# Designing a minibinder against an Ig-like domain-containing protein

The target is an Ig-like domain-containing protein.

Target sequence: MEIHKILFKLFQRNGISIEREVEEYEQEFQVQQPQKLTKAIRQSDNLVTIPIPTGITFKYVLILAKYLTDDTAIGVKKDDPAPLVCRINGSNQDHPTSLGFVSWAGGINTLRVATTYDTNQILIEVYLG

Starting binder sequence: FNFTEVVEKYLKENKSSFEARIRIEIIDDDGEPIEEFNITFEYDGDDDDDDDLKVTKERKIYH

This is the structural model for those sequences.
């Protein structure tokens, strides 16, 4: 069994300087079976189900999405943040982000992901705890 | 709590540069650190280009 402490801070910047802290969140979770998964997807894959082990209740998910290859036509490089849409726990609500990440602190049973990028693939990295 | 929604709400209300930090500290039953993930998102609002987002991920493993 592991303890996962999650700290989130959001800062307003003025150029290169941090001007003030806008938001802060801190939580501890007891995690018995942490998971790390990767999957490559593109828009034409539509909504893709990420297999979550049954019999385990995960407390959080962190999802990072990045471009798998360079794409000079749109000015992106490999590993740049990629567009991501998530549906969590059977919700019909899309969680779109241009930031290329999603996190959730409230329990997770099911996860589906999609992207608006179709020229090549993006890589989804999923952390479950 | 959804960290992405917090950041997006901030951007809607303020068109300014931001830095978001996520740290996950993994600790064993004895209170000893095992591993640490640090993820930093930096957005430069000085440019009208939405592609100014930078993401840094660092991992530290303890022994």
């Amino acid at each position: 069994m592991e303890i996962h402490k999650i700290l989130f801070k959001l800062f307003q910047r003025n150029g290169i300087s941090i001007e003030r802290e806008v938001e802060e969140y801190e939580q501890e979770f007891q995690v018995q079976q942490p998971q790390k998964l990767t999957k490559a997807i593109r828009q034409s894959d539509n909504l893709v189900t990420i297999p979550i082990p049954t019999g385990i209740t995960f407390k959080y998910v962190l999802i990072l999405a990045k471009y798998l290859t360079d794409d000079t036509a749109i000015g992106v490089k490999k590993d740049d943040p990629a567009p991501l849409v998530c549906r969590i726990n059977g919700s019909n609500q899309d969680h779109p982000t241009s930031l290329g990440f999603v996190s959730w602190a409230g329990g997770i049973n099911t996860l589906r992901v999609a992207t608006t990028y179709d020229t090549n693939q993006i890589l989804i990295e999923v952390y479950l705890g | 709590f959804n960290f992405t929604e917090v950041v997006e709400k901030y951007l809607k209300e303020n068109k300014s540069s931001f830095e978001a930090r996520i740290r996950i500290e993994i600790i064993d039953d004895d209170g000893e650190p095992i591993e640490e993930f640090n993820i930093t998102f930096e957005y430069d609002g000085d440019d009208d280009d939405d592609d100014d987002l930078k993401v840094t991920k660092e991992r530290k493993i303890y022994h």

All structures and binding outcomes here come from computed predictions of the interface, and none has been checked by experiment.

## The binder's helix, second strand and loops

Does D29E with I39V cost us anything in binding to the target? No, predicted binding holds. The starting design remains the incumbent, the best design so far and the one on which each step builds.

In a binder loop, the longer E29 settles against target M1, which D29 only grazes. On the second strand, I39 rests against target L62 and L64, while the smaller valine just reaches L64. Binder F37 picks up contact with target L62, which may make up for the shorter side chain.

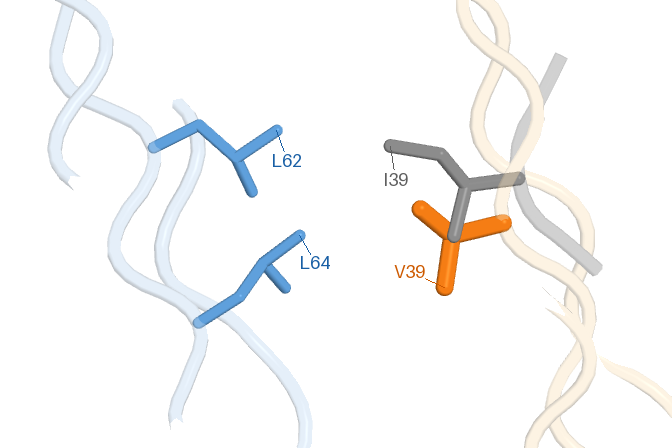
Binder mutation I39V beside target L62 and L64, with the old side chain in gray, the new one in orange and target residues in blue. Dashes in these pictures mark polar contacts in a single prediction; the text follows the consensus of the predictions, so the two can differ.

Is E5D with F41L a gain, a loss or neutral for binding? It is predicted to be neutral, so neither mutation is kept. On the binder's helix, E5 hydrogen-bonds to target H95, whereas the shorter aspartate finds no lasting partner. On the second strand, L41 meets target F101 as the phenylalanine does. Neither that hydrogen bond nor an aromatic ring at position 41 appears essential here.

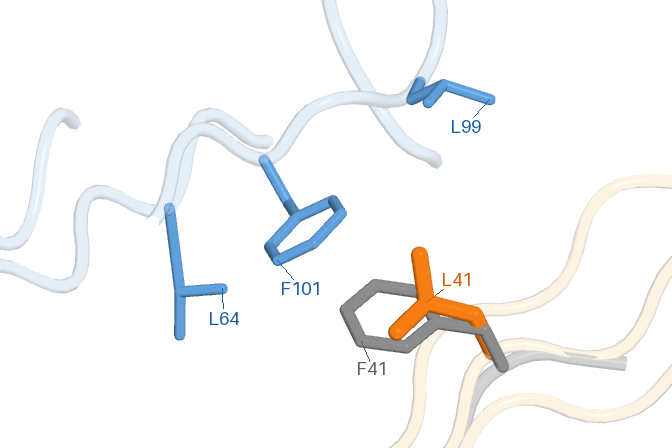
Binder mutation F41L with target L64, L99 and F101.

Is the variant with V6T and I39M a stronger binder? No, it is expected to bind about as well, and the incumbent stays. Threonine is close to valine in shape and keeps the helix's contacts with target F8 and E23. The flexible M39 covers target L62 and L64 just as isoleucine does. Both replacements seem to fill much the same space as the originals.

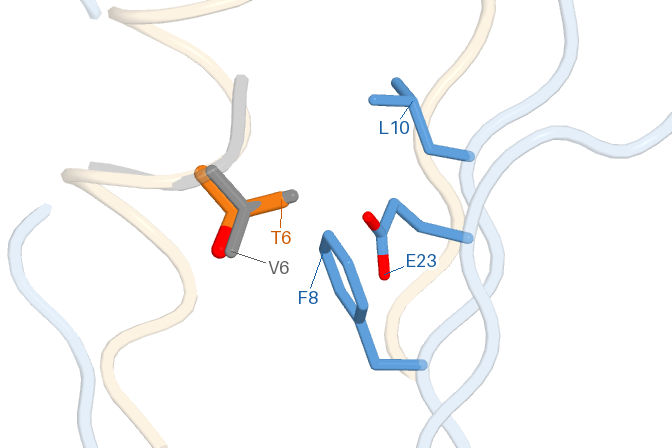
Binder mutation V6T near target F8, L10 and E23.

For binding, is N2Y with D51M an upgrade or a downgrade? Neither; it is a predicted sideways move and is set aside. Just before the helix, binder N2 lies against target W104, and the larger tyrosine extends this contact to V102 and S103. Binder loop residue D51 only brushes target I74, and methionine there has no consistent contact. Wider coverage brings this pair no evident benefit.

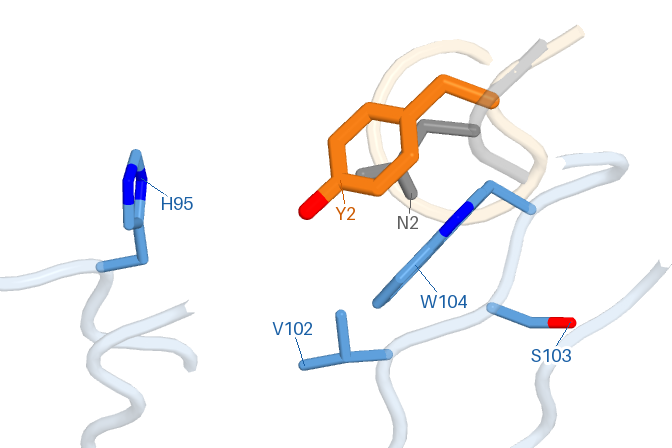
Binder mutation N2Y with target H95, V102, S103 and W104.

## The paired strands

Does E25Q with I26A cost any binding? No, modelled binding holds, and the incumbent is unchanged. Both positions lie on the binder's first strand, which pairs with the target's N-terminal strand through backbone hydrogen bonds. Q25 keeps its backbone bond to target K5. Trimming I26 to alanine gives up target E2 but retains H4. Since strand pairing uses main-chain atoms, it can plausibly survive such side-chain changes.

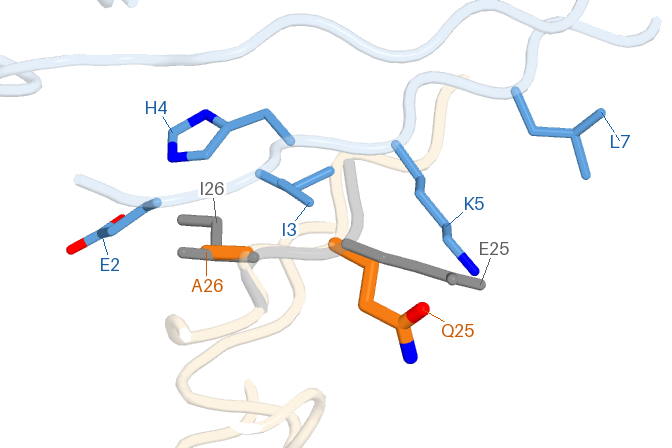
Binder mutations E25Q and I26A along target E2, I3, H4, K5 and L7.

Should E19M with E25Y be called a gain, a loss or neutral? Neutral, by prediction, and the pair is not carried forward. The backbone bonds to target F11 and K5 persist. Binder M19 leans on target F11 where glutamate leans on R13, and binder Y25 adds contact with target K5 and L7. Meanwhile binder R21 loses its contact with target F11, so the new packing may be partly an exchange.

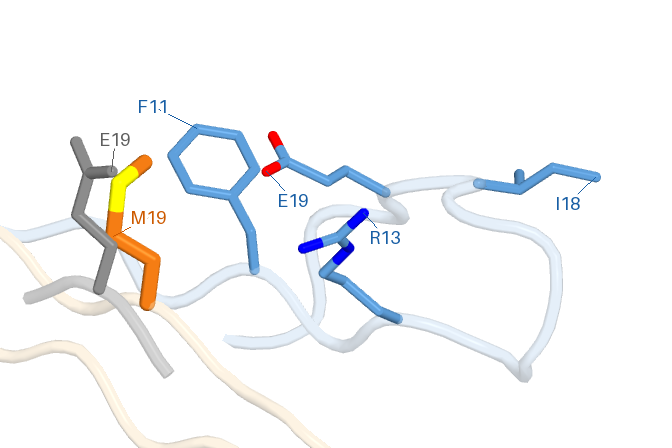
Binder mutation E19M with target F11, R13, I18 and E19.

Do S17A and E25D make a stronger binder? No, the computed binding is about the same, and the incumbent stands. In the loop before the first strand, A17 keeps serine's backbone bond and packing with target R13. Binder D25 likewise keeps the backbone bond to target K5. These interactions apparently need neither the serine hydroxyl nor the full length of glutamate.

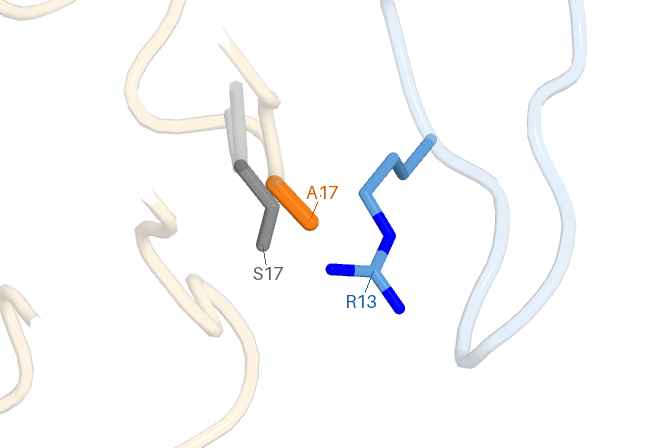
Binder mutation S17A beside target R13.

Is I26M with I27L an upgrade or a downgrade? Neither, as predicted binding stays level, and both are dropped. M26 touches target H4 but lets go of E2. Binder L27 preserves the backbone bond to target I3 and the contact with K5, and also nestles against I3. This end of the strand seems tolerant of swaps among similarly sized hydrophobic residues.

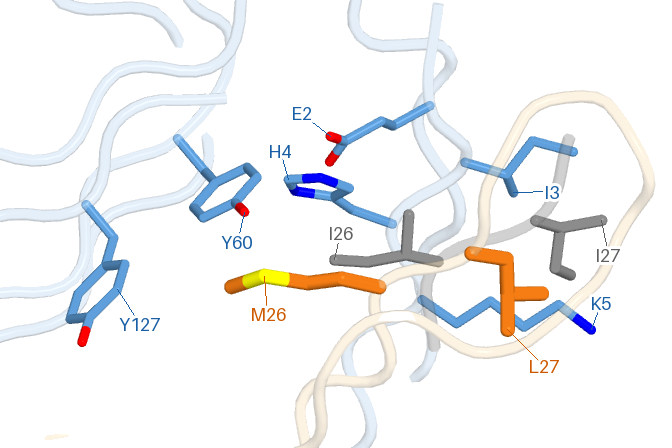
Binder mutations I26M and I27L with target E2, I3, H4 and K5.

Does E19M with I24T cost us anything? Yes, predicted binding falls, so the incumbent stays. M19 keeps its backbone bond and contacts target F11, R13 and I18, while binder R21 parts from target F11. Binder I24 lightly touches target K5, I6, Y60 and L62; threonine is similarly loose, reaching H4 in place of L62.

Because E19M is tolerated alongside E25Y, suspicion falls on placing a polar threonine near hydrophobic target residues. Neither mutation is tested alone, however.

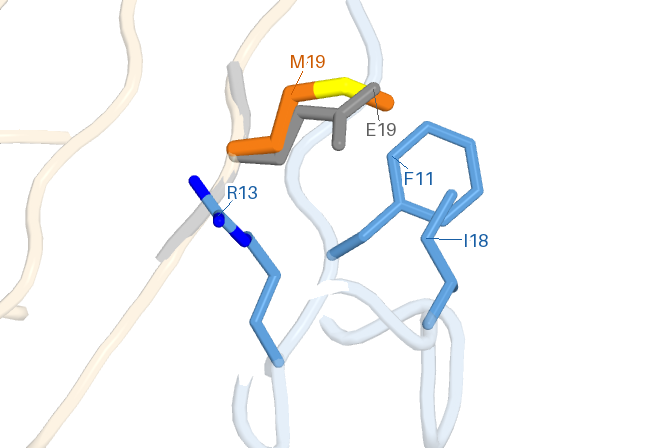
Binder mutation E19M near target F11, R13 and I18.

Does R21M with E25Q count as a gain, a loss or neutral? It is neutral in the prediction and is not retained. The side chain at binder position 21 shifts from target F11 to K9, while its backbone stays bonded to K9. Q25 again holds the backbone bond to target K5. Removing these charges leaves the strand pairing intact, which may be why little changes.

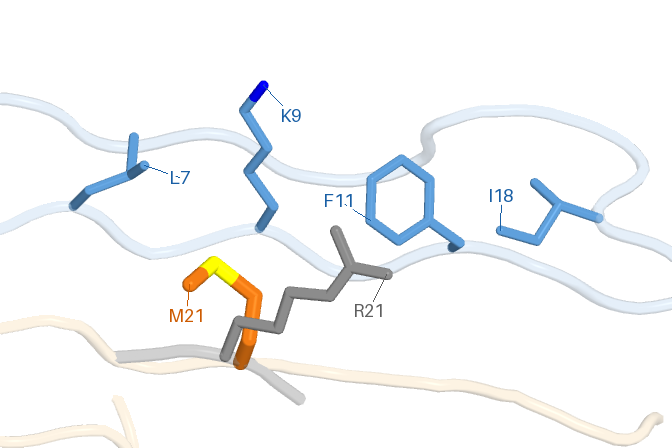
Binder mutation R21M with target L7, K9, F11 and I18.

Is the variant carrying A20G and E42N a stronger binder? No, it is modelled to bind about as well, leaving the incumbent in place. Binder A20 skims target F8, K9 and L10, and glycine no longer reaches F8. On the neighbouring strand, N42 replaces a salt bridge to target R13 with a faint contact. That salt bridge looks dispensable here, though a new hydrogen bond from binder S16 to target Q12 may compensate.

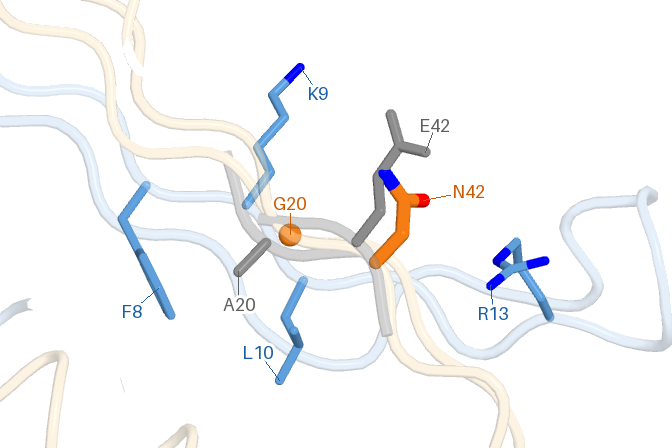
Binder mutations A20G and E42N with target F8, K9, L10 and R13.

Is S17D with E19L an upgrade or a downgrade for binding? Neither; the prediction is a sideways move, and the pair is left behind. D17 maintains serine's interactions with target R13 and adds a hydrogen bond to the backbone of target G15. L19 stays paired with target F11 and lies against both F11 and R13. As with methionine at this position, binder R21 loses target F11, possibly cancelling any benefit.

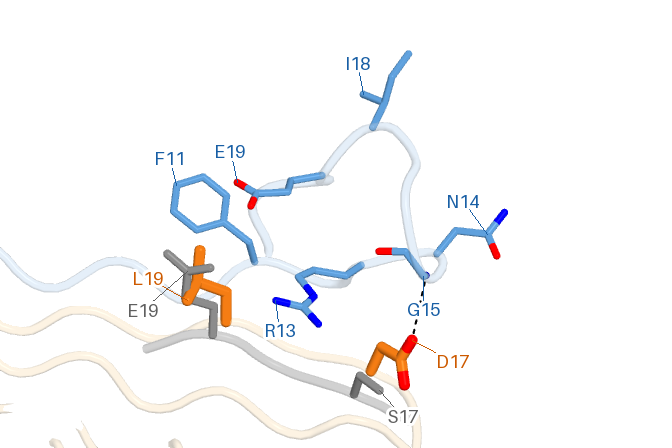
Binder mutations E19L and S17D near target F11, R13, N14 and G15.

## The face of the target's sheet and its rim

Does F1Y with I22H cost any binding? No, it gains predicted binding and becomes the incumbent. At the binder's N-terminus, Y1 gives up target F8 and hydrogen-bonds to target E23, keeping its contact with Y25 and backbone bond to A105. On the first strand, H22 sits against target F8 and F101 as isoleucine does, but adds hydrogen bonds to target S103 and the backbone of L7.

Histidine may suit this site because its ring can pack among aromatics while satisfying nearby polar groups. This step alone cannot divide the credit between the mutations.

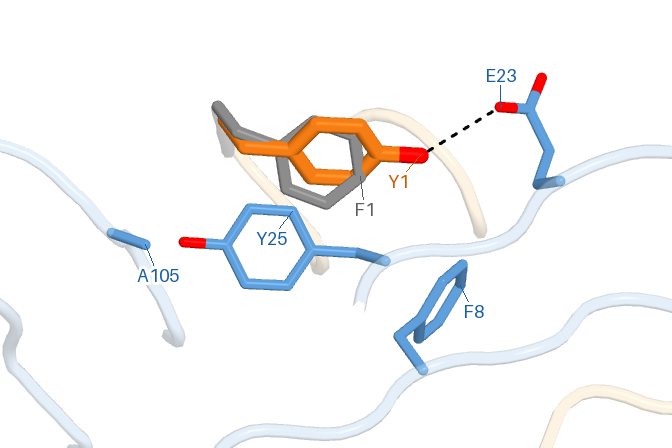
Binder mutation F1Y with target F8, E23, Y25 and A105.

Is E8K with L53F a gain, a loss or neutral? A predicted loss, so neither is adopted. In the incumbent's helix, E8 hydrogen-bonds to target T97 and rests against T97 and L99. Lysine trades these for a bond to the backbone of target P96. In a binder loop, F53 makes fuller contact with target L99 than leucine does. Binder Y10 also loses its hold on target E23, so a less well seated helix is one possible explanation.

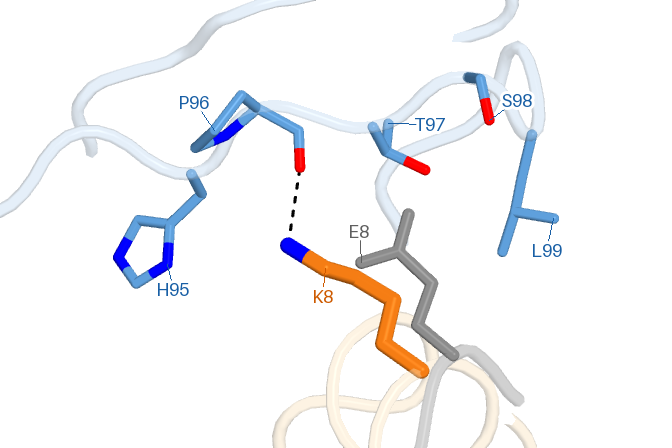
Binder mutation E8K beside target H95, P96, T97, S98 and L99.

Do I26F and I39T give a stronger binder? Yes, it is predicted to be stronger, and both join Y1 and H22 in the new incumbent. F26 keeps target H4 and exchanges E2 for Y127, placing its ring between aromatic partners. T39 touches target F101, as I39 does in the preceding incumbent, and binder E5 regains its hydrogen bond to target H95.

The ring may offer packing that alanine and methionine at position 26 do not, but its effect is not separated from that of T39.

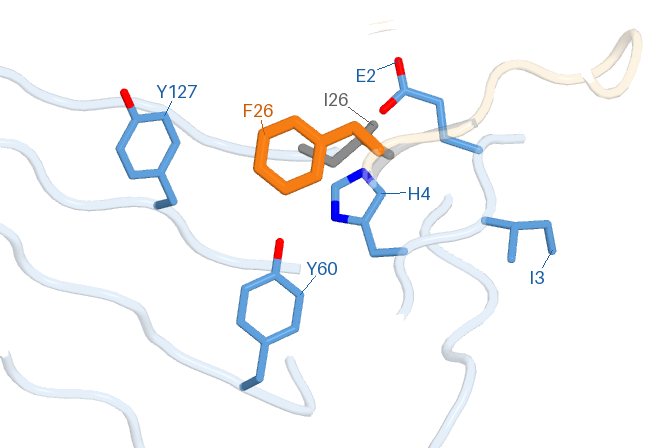
Binder mutation I26F with target E2, H4, Y60 and Y127.

For binding, is Y1M with F37W an upgrade or a downgrade? A predicted upgrade, and this variant takes over as incumbent. Binder M1 retains the contact with target Y25 and the backbone bond to A105, but loses tyrosine's hydrogen bond to target E23, which therefore seems unnecessary. On the second strand, W37 lies against target L62 and Y127, where phenylalanine meets L64 and Y127.

The broader indole may fit this hydrophobic patch better, even though binder F26 loses contact with target Y127. Either mutation could be responsible for the gain.

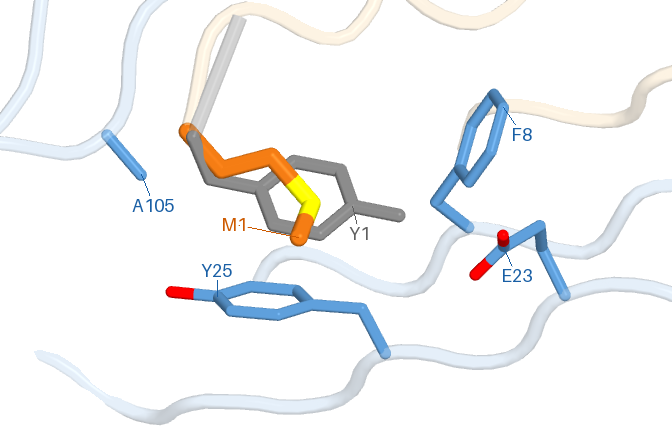
Binder mutation Y1M near target F8, E23, Y25 and A105.

Does V6L with H22I cost us anything in binding? Yes, the predicted loss is large, and the incumbent stays. Although bigger than valine, L6 makes only glancing contact with target F8. Restoring I22 keeps target F8 and F101 but forfeits I6 and S103, including the hydrogen bond to S103. Nearby, binder F3 loses its backbone bond to target S103, and binder N2 leaves target W104.

Together with the earlier gain involving I22H, this suggests that histidine matters here. Leucine may also unsettle the helix, so the loss cannot be assigned to position 22 alone.

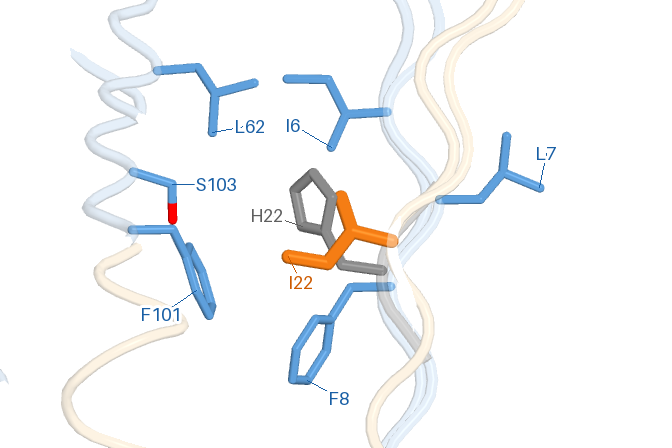
Binder mutation H22I among target I6, F8, F101 and S103.

## Around target F11 and R13

Would you call E19F with E42Q a gain, a loss or neutral? It is a computed loss, and both are discarded. In the incumbent, binder E19 and E42 each form a salt bridge with target R13. F19 keeps the backbone pairing and spreads over target F11, R13 and E19, while Q42 offers R13 an uncharged hydrogen bond. The arginine is left without either acidic partner, which may outweigh the added packing.

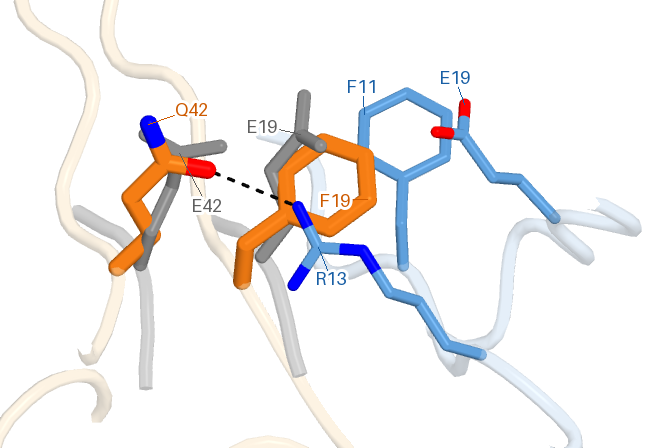
Binder mutations E19F and E42Q with target F11, R13 and E19.

Is the variant with N2S and E19W a stronger binder? No, it is expected to be weaker, so the incumbent stands. The small S2 hardly reaches target W104, which asparagine lies against. W19 contacts target F11 and R13 and hydrogen-bonds to the target's own E19, but cannot form glutamate's salt bridge. Binder S17 and R21 also lose their packing with target R13 and F11, respectively. A bulky ring may crowd its neighbours, although N2S could contribute too.

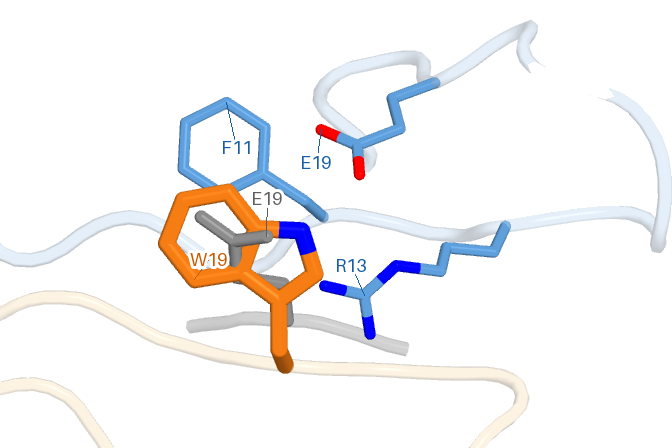
Binder mutation E19W beside target F11, R13 and E19.

## The whole interface

The best design overall carries F1M, I22H, I26F, F37W and I39T. Its interface is modelled with confidence, and its predicted binding is far better than that of the starting design.

Final binder sequence: MNFTEVVEKYLKENKSSFEARHRIEFIDDDGEPIEEWNTTFEYDGDDDDDDDLKVTKERKIYH

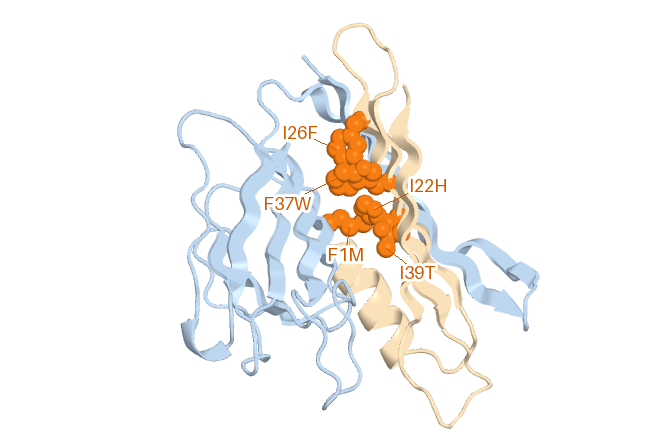
The final complex, with the target in pale blue, the binder in pale orange and side chains that differ from the start as orange spheres.

The predictions favor a binder that extends the target's sheet and covers its face. Binder positions 17, 19, 21, 23, 25 and 27 pair through their backbones with target R13, F11, K9, L7, K5 and I3. Several accept other side chains, especially position 25, but no variant altering this row improves predicted binding.

The predicted gains come with changes over the sheet's face and rim. Position 22 appears to want a side chain that both packs and hydrogen-bonds, as histidine does among target F8, F101 and S103. The favored design has aromatics at 26 and 37, against target H4 and the L62/Y127 patch, and threonine at 39 beside target F101. Binder M1 and F3 cover target Y25, while binder F3, V6 and V7 gather around target F8. Glutamate appears to suit position 8, by target T97, and positions 19 and 42, by target R13, although the starting design tolerates losing either of the latter charges.

The predictions argue most strongly against combining leucine at 6 with a return to isoleucine at 22. They also disfavor variants with a large aromatic at 19, threonine at 24, or lysine at 8 alongside phenylalanine at 53. Because every step changes a pair of residues, these preferences for individual positions remain inferences.